User: A phenylalanine in a loop stands out at this site on the target, a UspA domain-containing protein. I have a 93-residue minibinder against it.

Target sequence: MSENTIFKNILIPIDLNDKKSIKGILSKALMLATNFQAKLHFMYVIPEFGTKMFEDYLPKHWRTEKKEKYKAQIKELIKQYIPDEIATDYYIGSGAVYDEIIKHSNEIKADLIIISAVRLQLKDYMLGPNASKIVRHSDISVLVVRDE

Starting binder: GLDEDKLSSEGKALVEQTQEIFENIKKKMKAANDPEQNEKIFQKVLREIRKEFFQIFKEESGKEDFKLTPEQEKIIQDVQELFKKDYEDFKKQ

Predicted starting complex, target first:
Amino acid sequence: MSENTIFKNILIPIDLNDKKSIKGILSKALMLATNFQAKLHFMYVIPEFGTKMFEDYLPKHWRTEKKEKYKAQIKELIKQYIPDEIATDYYIGSGAVYDEIIKHSNEIKADLIIISAVRLQLKDYMLGPNASKIVRHSDISVLVVRDE
Amino acid sequence: GLDEDKLSSEGKALVEQTQEIFENIKKKMKAANDPEQNEKIFQKVLREIRKEFFQIFKEESGKEDFKLTPEQEKIIQDVQELFKKDYEDFKKQ
């Protein structure tokens, strides 16, 4: 029987501002890693609203401090939800969310991206603009998680 | 006033990040002590807020010829008003 797994490198973009979606995504990611012996690659993209316009007015260490803050949050999530025997890493990007996700997926040679659907009403779900772009344009398999 | 329940996750992130940036802008404004230049910078902040919300709403709509609804326009104006009040308080210091 083959020991090869279908999904070896799973990219998990986390929206640290949407606590409801995090638990569902982490639960599915753990099940997949356990069943496929996959490595889980977590990431968060710091959105840069207005930073090009106001570059001269940013503190010298602003990006570094933001990265350290979110790095700590991701590390705590991994520690809380992901057993030590599962291979993990994390990445903090900055810039356009869709572009950073695609760029990083290529860097890690991801074969699956896990994203969350956003609940509009009890039964209706919607993808945000970045998630929709990923589903439409990615060459990599995409798993959309619904919060049930 | 601004109803945060009407903001998407991206809208909330936009407001929060702009507040952080504006706090640092105000520190440089105080150090520079140049009211005319400070006013120009503040007007750029207001324009950037509108530009970024327009882009968020446009992407949510999926339409190339997107136009803001009255509700979306009010959200932008309420956010801009939050920063206008902050800036007026800054000028009084």
């Amino acid at each position: 029987m083959s020991e090869n797994t279908i999904f070896k490198n799973i990219l998990i973009p986390i929206d640290l501002n949407d606590k409801k979606s995090i638990k569902g995504i982490l639960s599915k990611a753990l099940m997949l890693a356990t069943n496929f012996q996959a490595k889980l690659h977590f990431m968060y993209v710091i959105p840069e609203f207005g930073t090009k316009m106001f570059e001269d007015y940013l503190p010298k260490h602003w990006r570094t401090e933001k990265k350290e803050k979110y790095k700590a949050q991701i590390k705590e999530l991994i520690k809380q939800y992901i057993p030590d025997e599962i291979a993990t890493d994390y990445y903090i990007g900055s810039g356009a969310v869709y572009d950073e996700i695609i760029k990083h997926s290529n860097e890690i040679k991801a074969d699956l991206i896990i994203i969350s659907a956003v609940r509009l009403q009890l039964k209706d779900y919607m993808l945000g603009p970045n998630a929709s772009k990923i589903v439409r344009h990615s060459d990599i398999s995409v798993l959309v998680v619904r919060d049930e | 006033g601004l109803d945060e329940d009407k903001l998407s996750s991206e809208g909330k992130a936009l407001v929060e990040q702009t507040q952080e940036i504006f706090e640092n802008i105000k520190k440089k404004m105080k150090a520079a002590n140049d009211p005319e230049q400070n006013e120009k910078i503040f007007q750029k902040v207001l324009r950037e807020i509108r530009k970024e919300f327009f882009q968020i709403f446009k992407e949510e709509s999926g339409k190339e010829d997107f136009k803001l609804t009255p509700e979306q326009e009010k959200i932008i104006q309420d956010v801009q008003e939050l920063f206008k009040k902050d800036y007026e308080d800054f000028k009084k210091q």

How do they meet?

Advisor: That phenylalanine is the target's F49. The binder's first two helices lie against it and the neighboring target residues F54, Y57, L58 and W62, with polar contacts around the edges. All structures and binding outcomes here are computed, with no measured affinities behind them.

User: Consider K28H + E59R in the binder. Does it raise, lower or preserve binding?

Advisor: It is predicted to preserve it. On helix 1, H28 still rests on the target's Y57 but lacks the lysine's hydrogen bond to the D56 backbone. On helix 2, R59 gives up the glutamate's salt bridge with target K133 and only grazes P129. These polar links seem dispensable, but with no gain, the starting design stays.

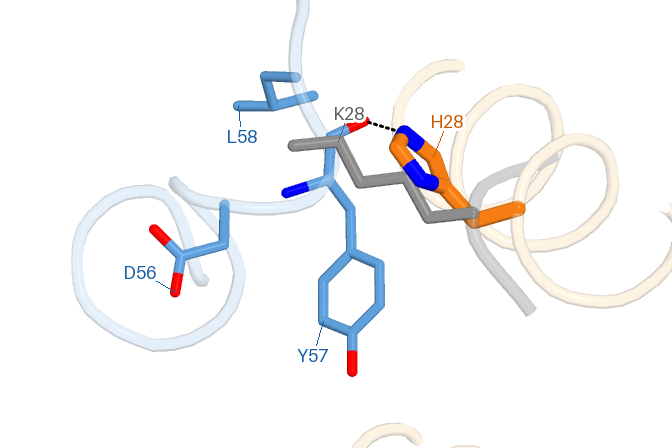
K28H beside target D56, Y57 and L58, with the old side chain gray, the new one orange and target residues blue. Dashes in these pictures mark polar contacts in a single prediction; the text follows the consensus of the predictions, so the two can differ.

User: Does E16H + K44R improve recognition of the target?

Advisor: No, predicted recognition is about the same. H16 hydrogen-bonds to target N17, which the glutamate hardly reached, and R44 touches M53 as well as F54. Meanwhile, binder E52 loses its bond to the target's G50 backbone and binder I56 leaves F49. Gains and losses may cancel, and neither mutation is kept.

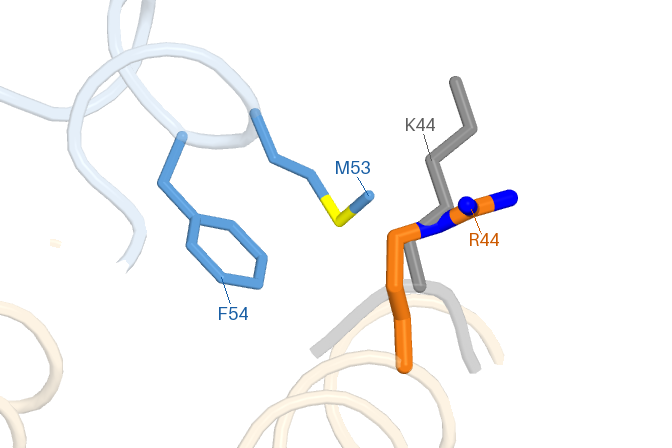
K44R with target M53 and F54.

User: Tighter or looser binding after N24R + E60M?

Advisor: Looser, by prediction. Binder N24 originally lies against target P59, and binder E60 against P129. The variant has no reliably modelled pose, so there are no new contacts to explain the drop. The starting design stands.

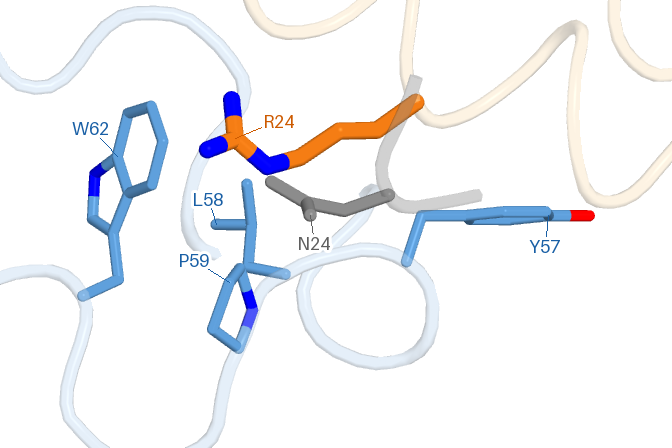
N24R near target Y57, L58, P59 and W62.

User: With E16Q + E60M, does the binder become less sticky?

Advisor: No, it is expected to be about equally sticky. Q16, like the glutamate, just brushes target N17. M60 keeps P129 and adds target M126, a reasonable nonpolar pairing, though binder E52 loses its bond to G50. This variant is not kept, but it suggests that M60 is tolerable and casts suspicion on R24 in the previous one.

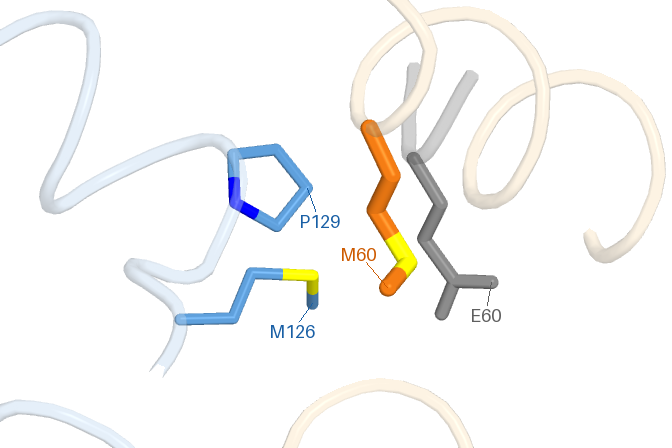
E60M with target M126 and P129.

User: What does K28E + E60M do to binding?

Advisor: It lowers predicted binding, and the mutations are dropped. No dependable pose emerges to show what replaces K28's contacts with target D56 and Y57, or E60's with P129. Since M60 is tolerated alongside Q16, the likelier cause is E28, which would put a negative charge near the target's acidic D56.

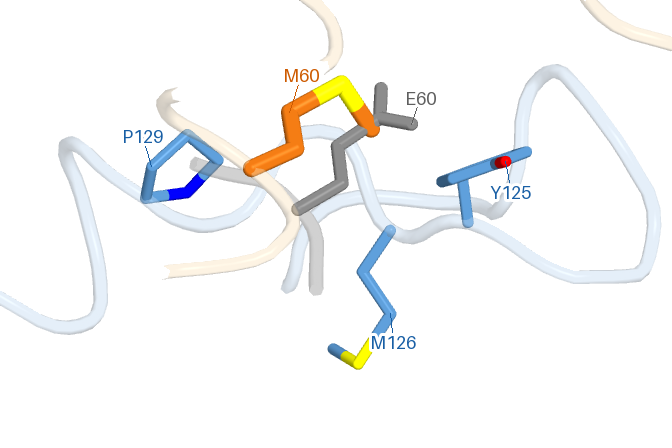
E60M near target Y125, M126 and P129.

User: Is the target recognized better with E48Q + E52D?

Advisor: Yes, predicted recognition improves. Both sit on helix 2, facing the start of a target helix. Q48 keeps G50 and F54 and adds T51 and M53. D52 stays on F49 and hydrogen-bonds to the backbones of both G50 and T51, where glutamate bonded only to G50. A short carboxylate suits the free backbone NH groups at a helix's beginning, which may explain the gain, although the mutations are not tested apart. This becomes the best design so far.

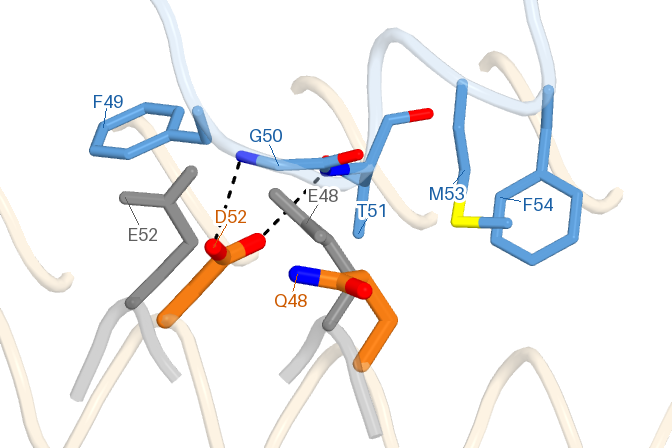
E48Q + E52D with target F49, G50, T51, M53 and F54.

User: Does N24V + I25V tighten or loosen that design's hold?

Advisor: It loosens the modelled hold. V24 touches target L58, as the asparagine now does, but the shortened V25 keeps only Y57 and loses F54. Binder A13 and Q17 also stop packing against F49. Valine may be too small to cover this aromatic surface, and it favors helices only weakly. The variant is set aside.

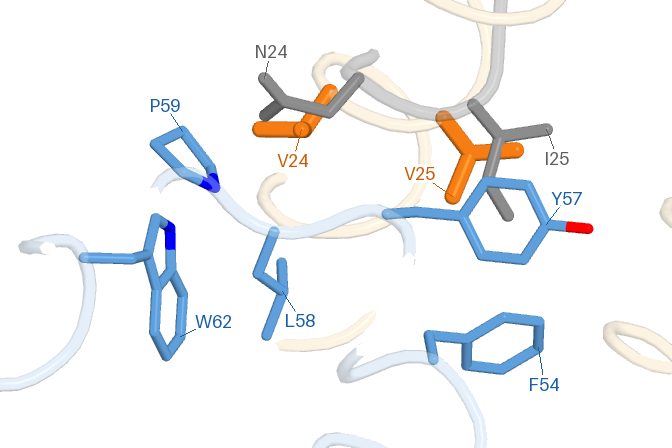
N24V + I25V with target F54, Y57, L58, P59 and W62.

User: Is the binder less sticky with S9D + V45T?

Advisor: Yes, far less sticky in the prediction. Binder S9 hydrogen-bonds to target D15, whereas D9 brings a negative charge close to both D15 and D18, and nearby binder A13 loses P47 and F49. T45 still touches target F54, but with a hydroxyl in place of a methyl. Repulsion and a poorer nonpolar match could both contribute, and neither mutation stays.

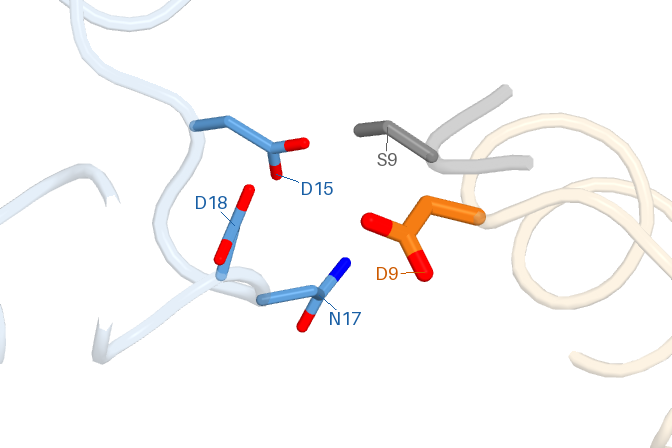
S9D with target D15, N17 and D18.

User: Consider L14I + D52F. Does binding rise, fall or hold?

Advisor: Predicted binding falls sharply. I14 keeps target F49 and adds P47. F52 lies against the target's E48 and F49, but its ring cannot make aspartate's hydrogen bonds to G50 and T51. Binder A13 and Q17 lose their packing on F49 too. The added nonpolar contact apparently cannot compensate, so the best design so far is unchanged.

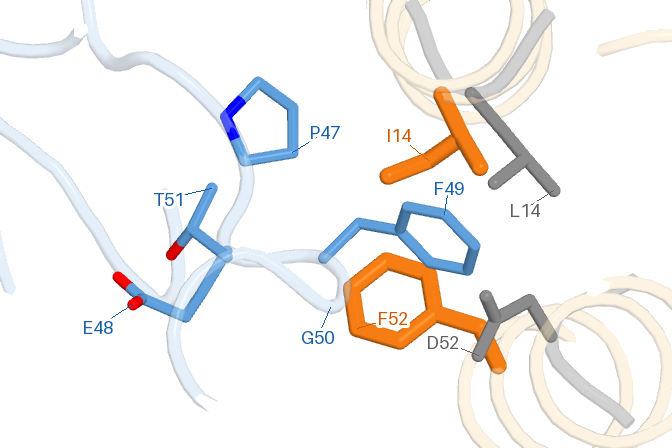
L14I + D52F with target P47, E48, F49, G50 and T51.

User: Does I21L + V45I give improved recognition?

Advisor: Yes, computed recognition improves. L21, on helix 1, meets the same target residues as isoleucine: T51, F54 and L58. I45, on helix 2, meets F54 as valine did. Binder I41 actually loses Y57, so the contacts don't explain the gain. A snugger fit around F54 is plausible, as is leucine's preference for helices. Both mutations join Q48 and D52 in the best design so far.

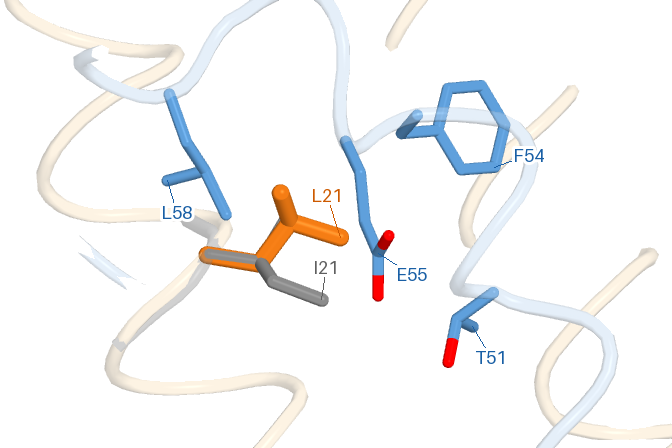
I21L with target T51, F54, E55 and L58.

User: Tighter or looser after E10M + L14A?

Advisor: Looser, the prediction says. M10 trades glutamate's hydrogen bond to target N130 for nonpolar contact with P47, F49 and V97. A14 still touches F49, with much less side chain than leucine, and binder D52 loses its bond to T51. Thinner cover over F49 may be the cost, though this pair cannot settle that. Neither is carried forward.

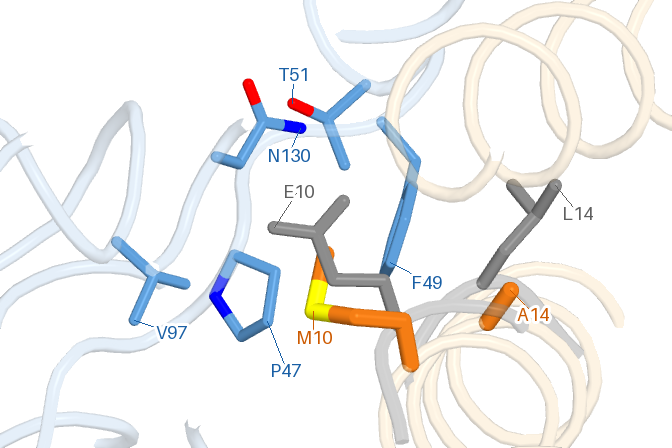
E10M + L14A with target P47, F49, T51, V97 and N130.

User: Does L21I + D52E make the binder less sticky?

Advisor: Yes, much less, as modelled, so both are rejected. I21 keeps target F54 and L58 and swaps T51 for F49 and W62. E52 still touches F49 but loses the backbone bonds to G50 and T51. Isoleucine at 21 works alongside D52 in an earlier variant, which points toward the glutamate: its charge is the same, but it may be too long.

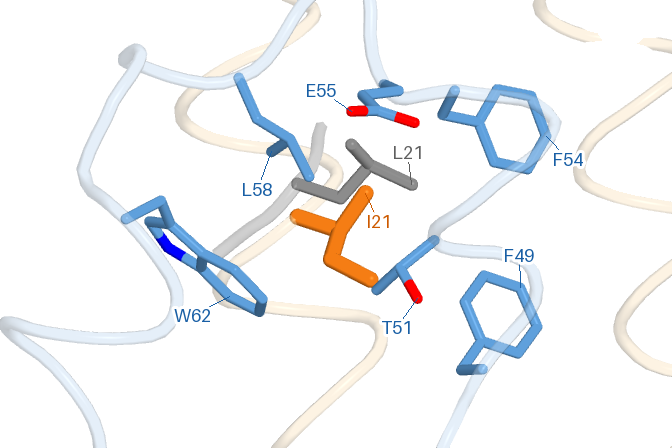
L21I with target F49, T51, F54, L58 and W62.

User: Would D52N + I56H raise, lower or preserve binding?

Advisor: It would lower predicted binding greatly. N52 is about aspartate's size but uncharged, and it keeps the bond to target G50 while losing the one to T51. H56 has no stable contact with the target, whereas isoleucine leans on F49. Either loss could matter, and the best design so far keeps D52 and I56.

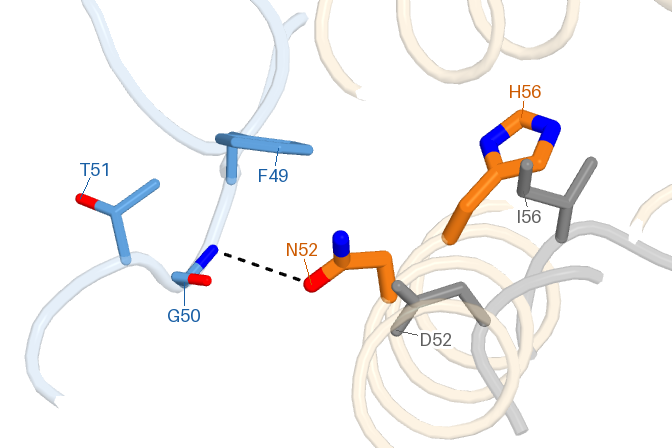
D52N + I56H with target F49, G50 and T51.

User: Does recognition improve with S9Y + L21W?

Advisor: No, predicted recognition is far worse. Y9 gives up serine's hydrogen bond to target D15, lies against D15, Y44, P47, V97 and R119, and bonds to the target's V45 backbone. W21 adds W62 to leucine's partners. These richer contacts don't account for the result, though the large rings may strain the fit. The variant is discarded.

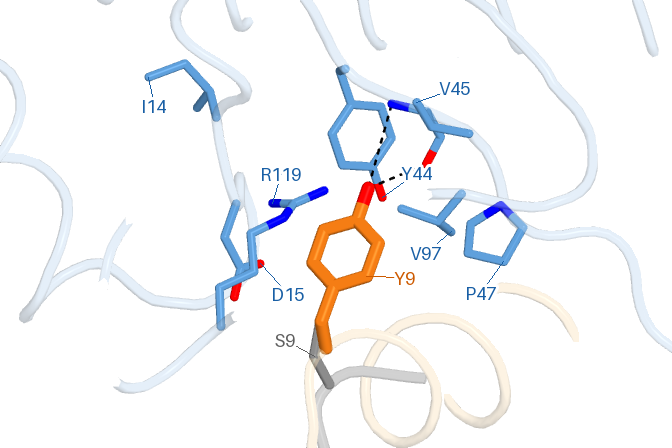
S9Y with target D15, Y44, V45, P47, V97 and R119.

User: Is binding tighter or looser with E10M + N24F?

Advisor: Tighter, according to the prediction. M10 again gives up the bond to target N130 and settles against P47 and F49, this time with binder L14 intact. F24 spans target L58, P59 and W62, where asparagine touched only L58. Both put nonpolar side chains on nonpolar surface, which probably helps, though their shares are unknown. Both are kept.

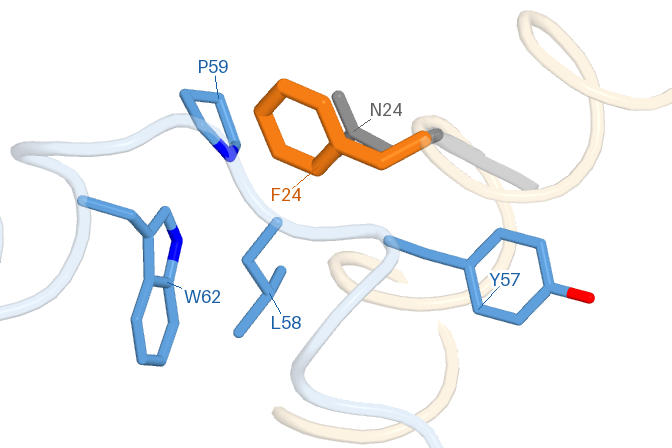
N24F with target Y57, L58, P59 and W62.

User: Which design is best overall?

Advisor: That last variant, carrying E10M + I21L + N24F + V45I + E48Q + E52D. It is predicted to bind far better than the start, with a confidently modelled interface.

Final binder: GLDEDKLSSMGKALVEQTQELFEFIKKKMKAANDPEQNEKIFQKILRQIRKDFFQIFKEESGKEDFKLTPEQEKIIQDVQELFKKDYEDFKKQ

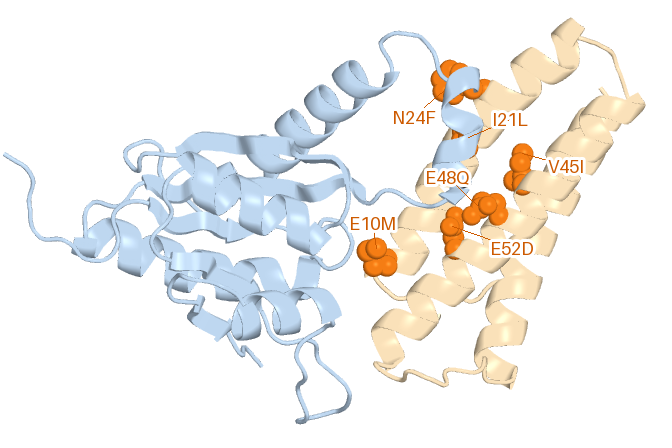
The whole final complex, with the target pale blue, the binder pale orange and side chains that differ from the start as orange spheres.

User: What does this target want from a binder?

Advisor: The predictions favor nonpolar cover over neighboring patches, though every inference comes from paired mutations. Binder M10, A13, L14 and I56 surround target F49. Binder L21, I25 and I45 give F54 sizeable aliphatic partners, and aromatic F24 covers L58, P59 and W62.

Among polar residues, they favor aspartate at binder position 52, bonding to the target's G50 and T51 backbone, with neutral Q48 beside it. Variants with phenylalanine, glutamate or asparagine replacing that aspartate all fare far worse. A small serine at 9 suits target D15, while changes at 16, 44, 59 and 60 bring no evident gain.

The predictions argue against negative charge at binder positions 9 and 28, shrinking 14 or 25, polar replacements at 45 or 56, arginine at 24, and large rings at 9 and 21 together, even when those rings touch more of the target.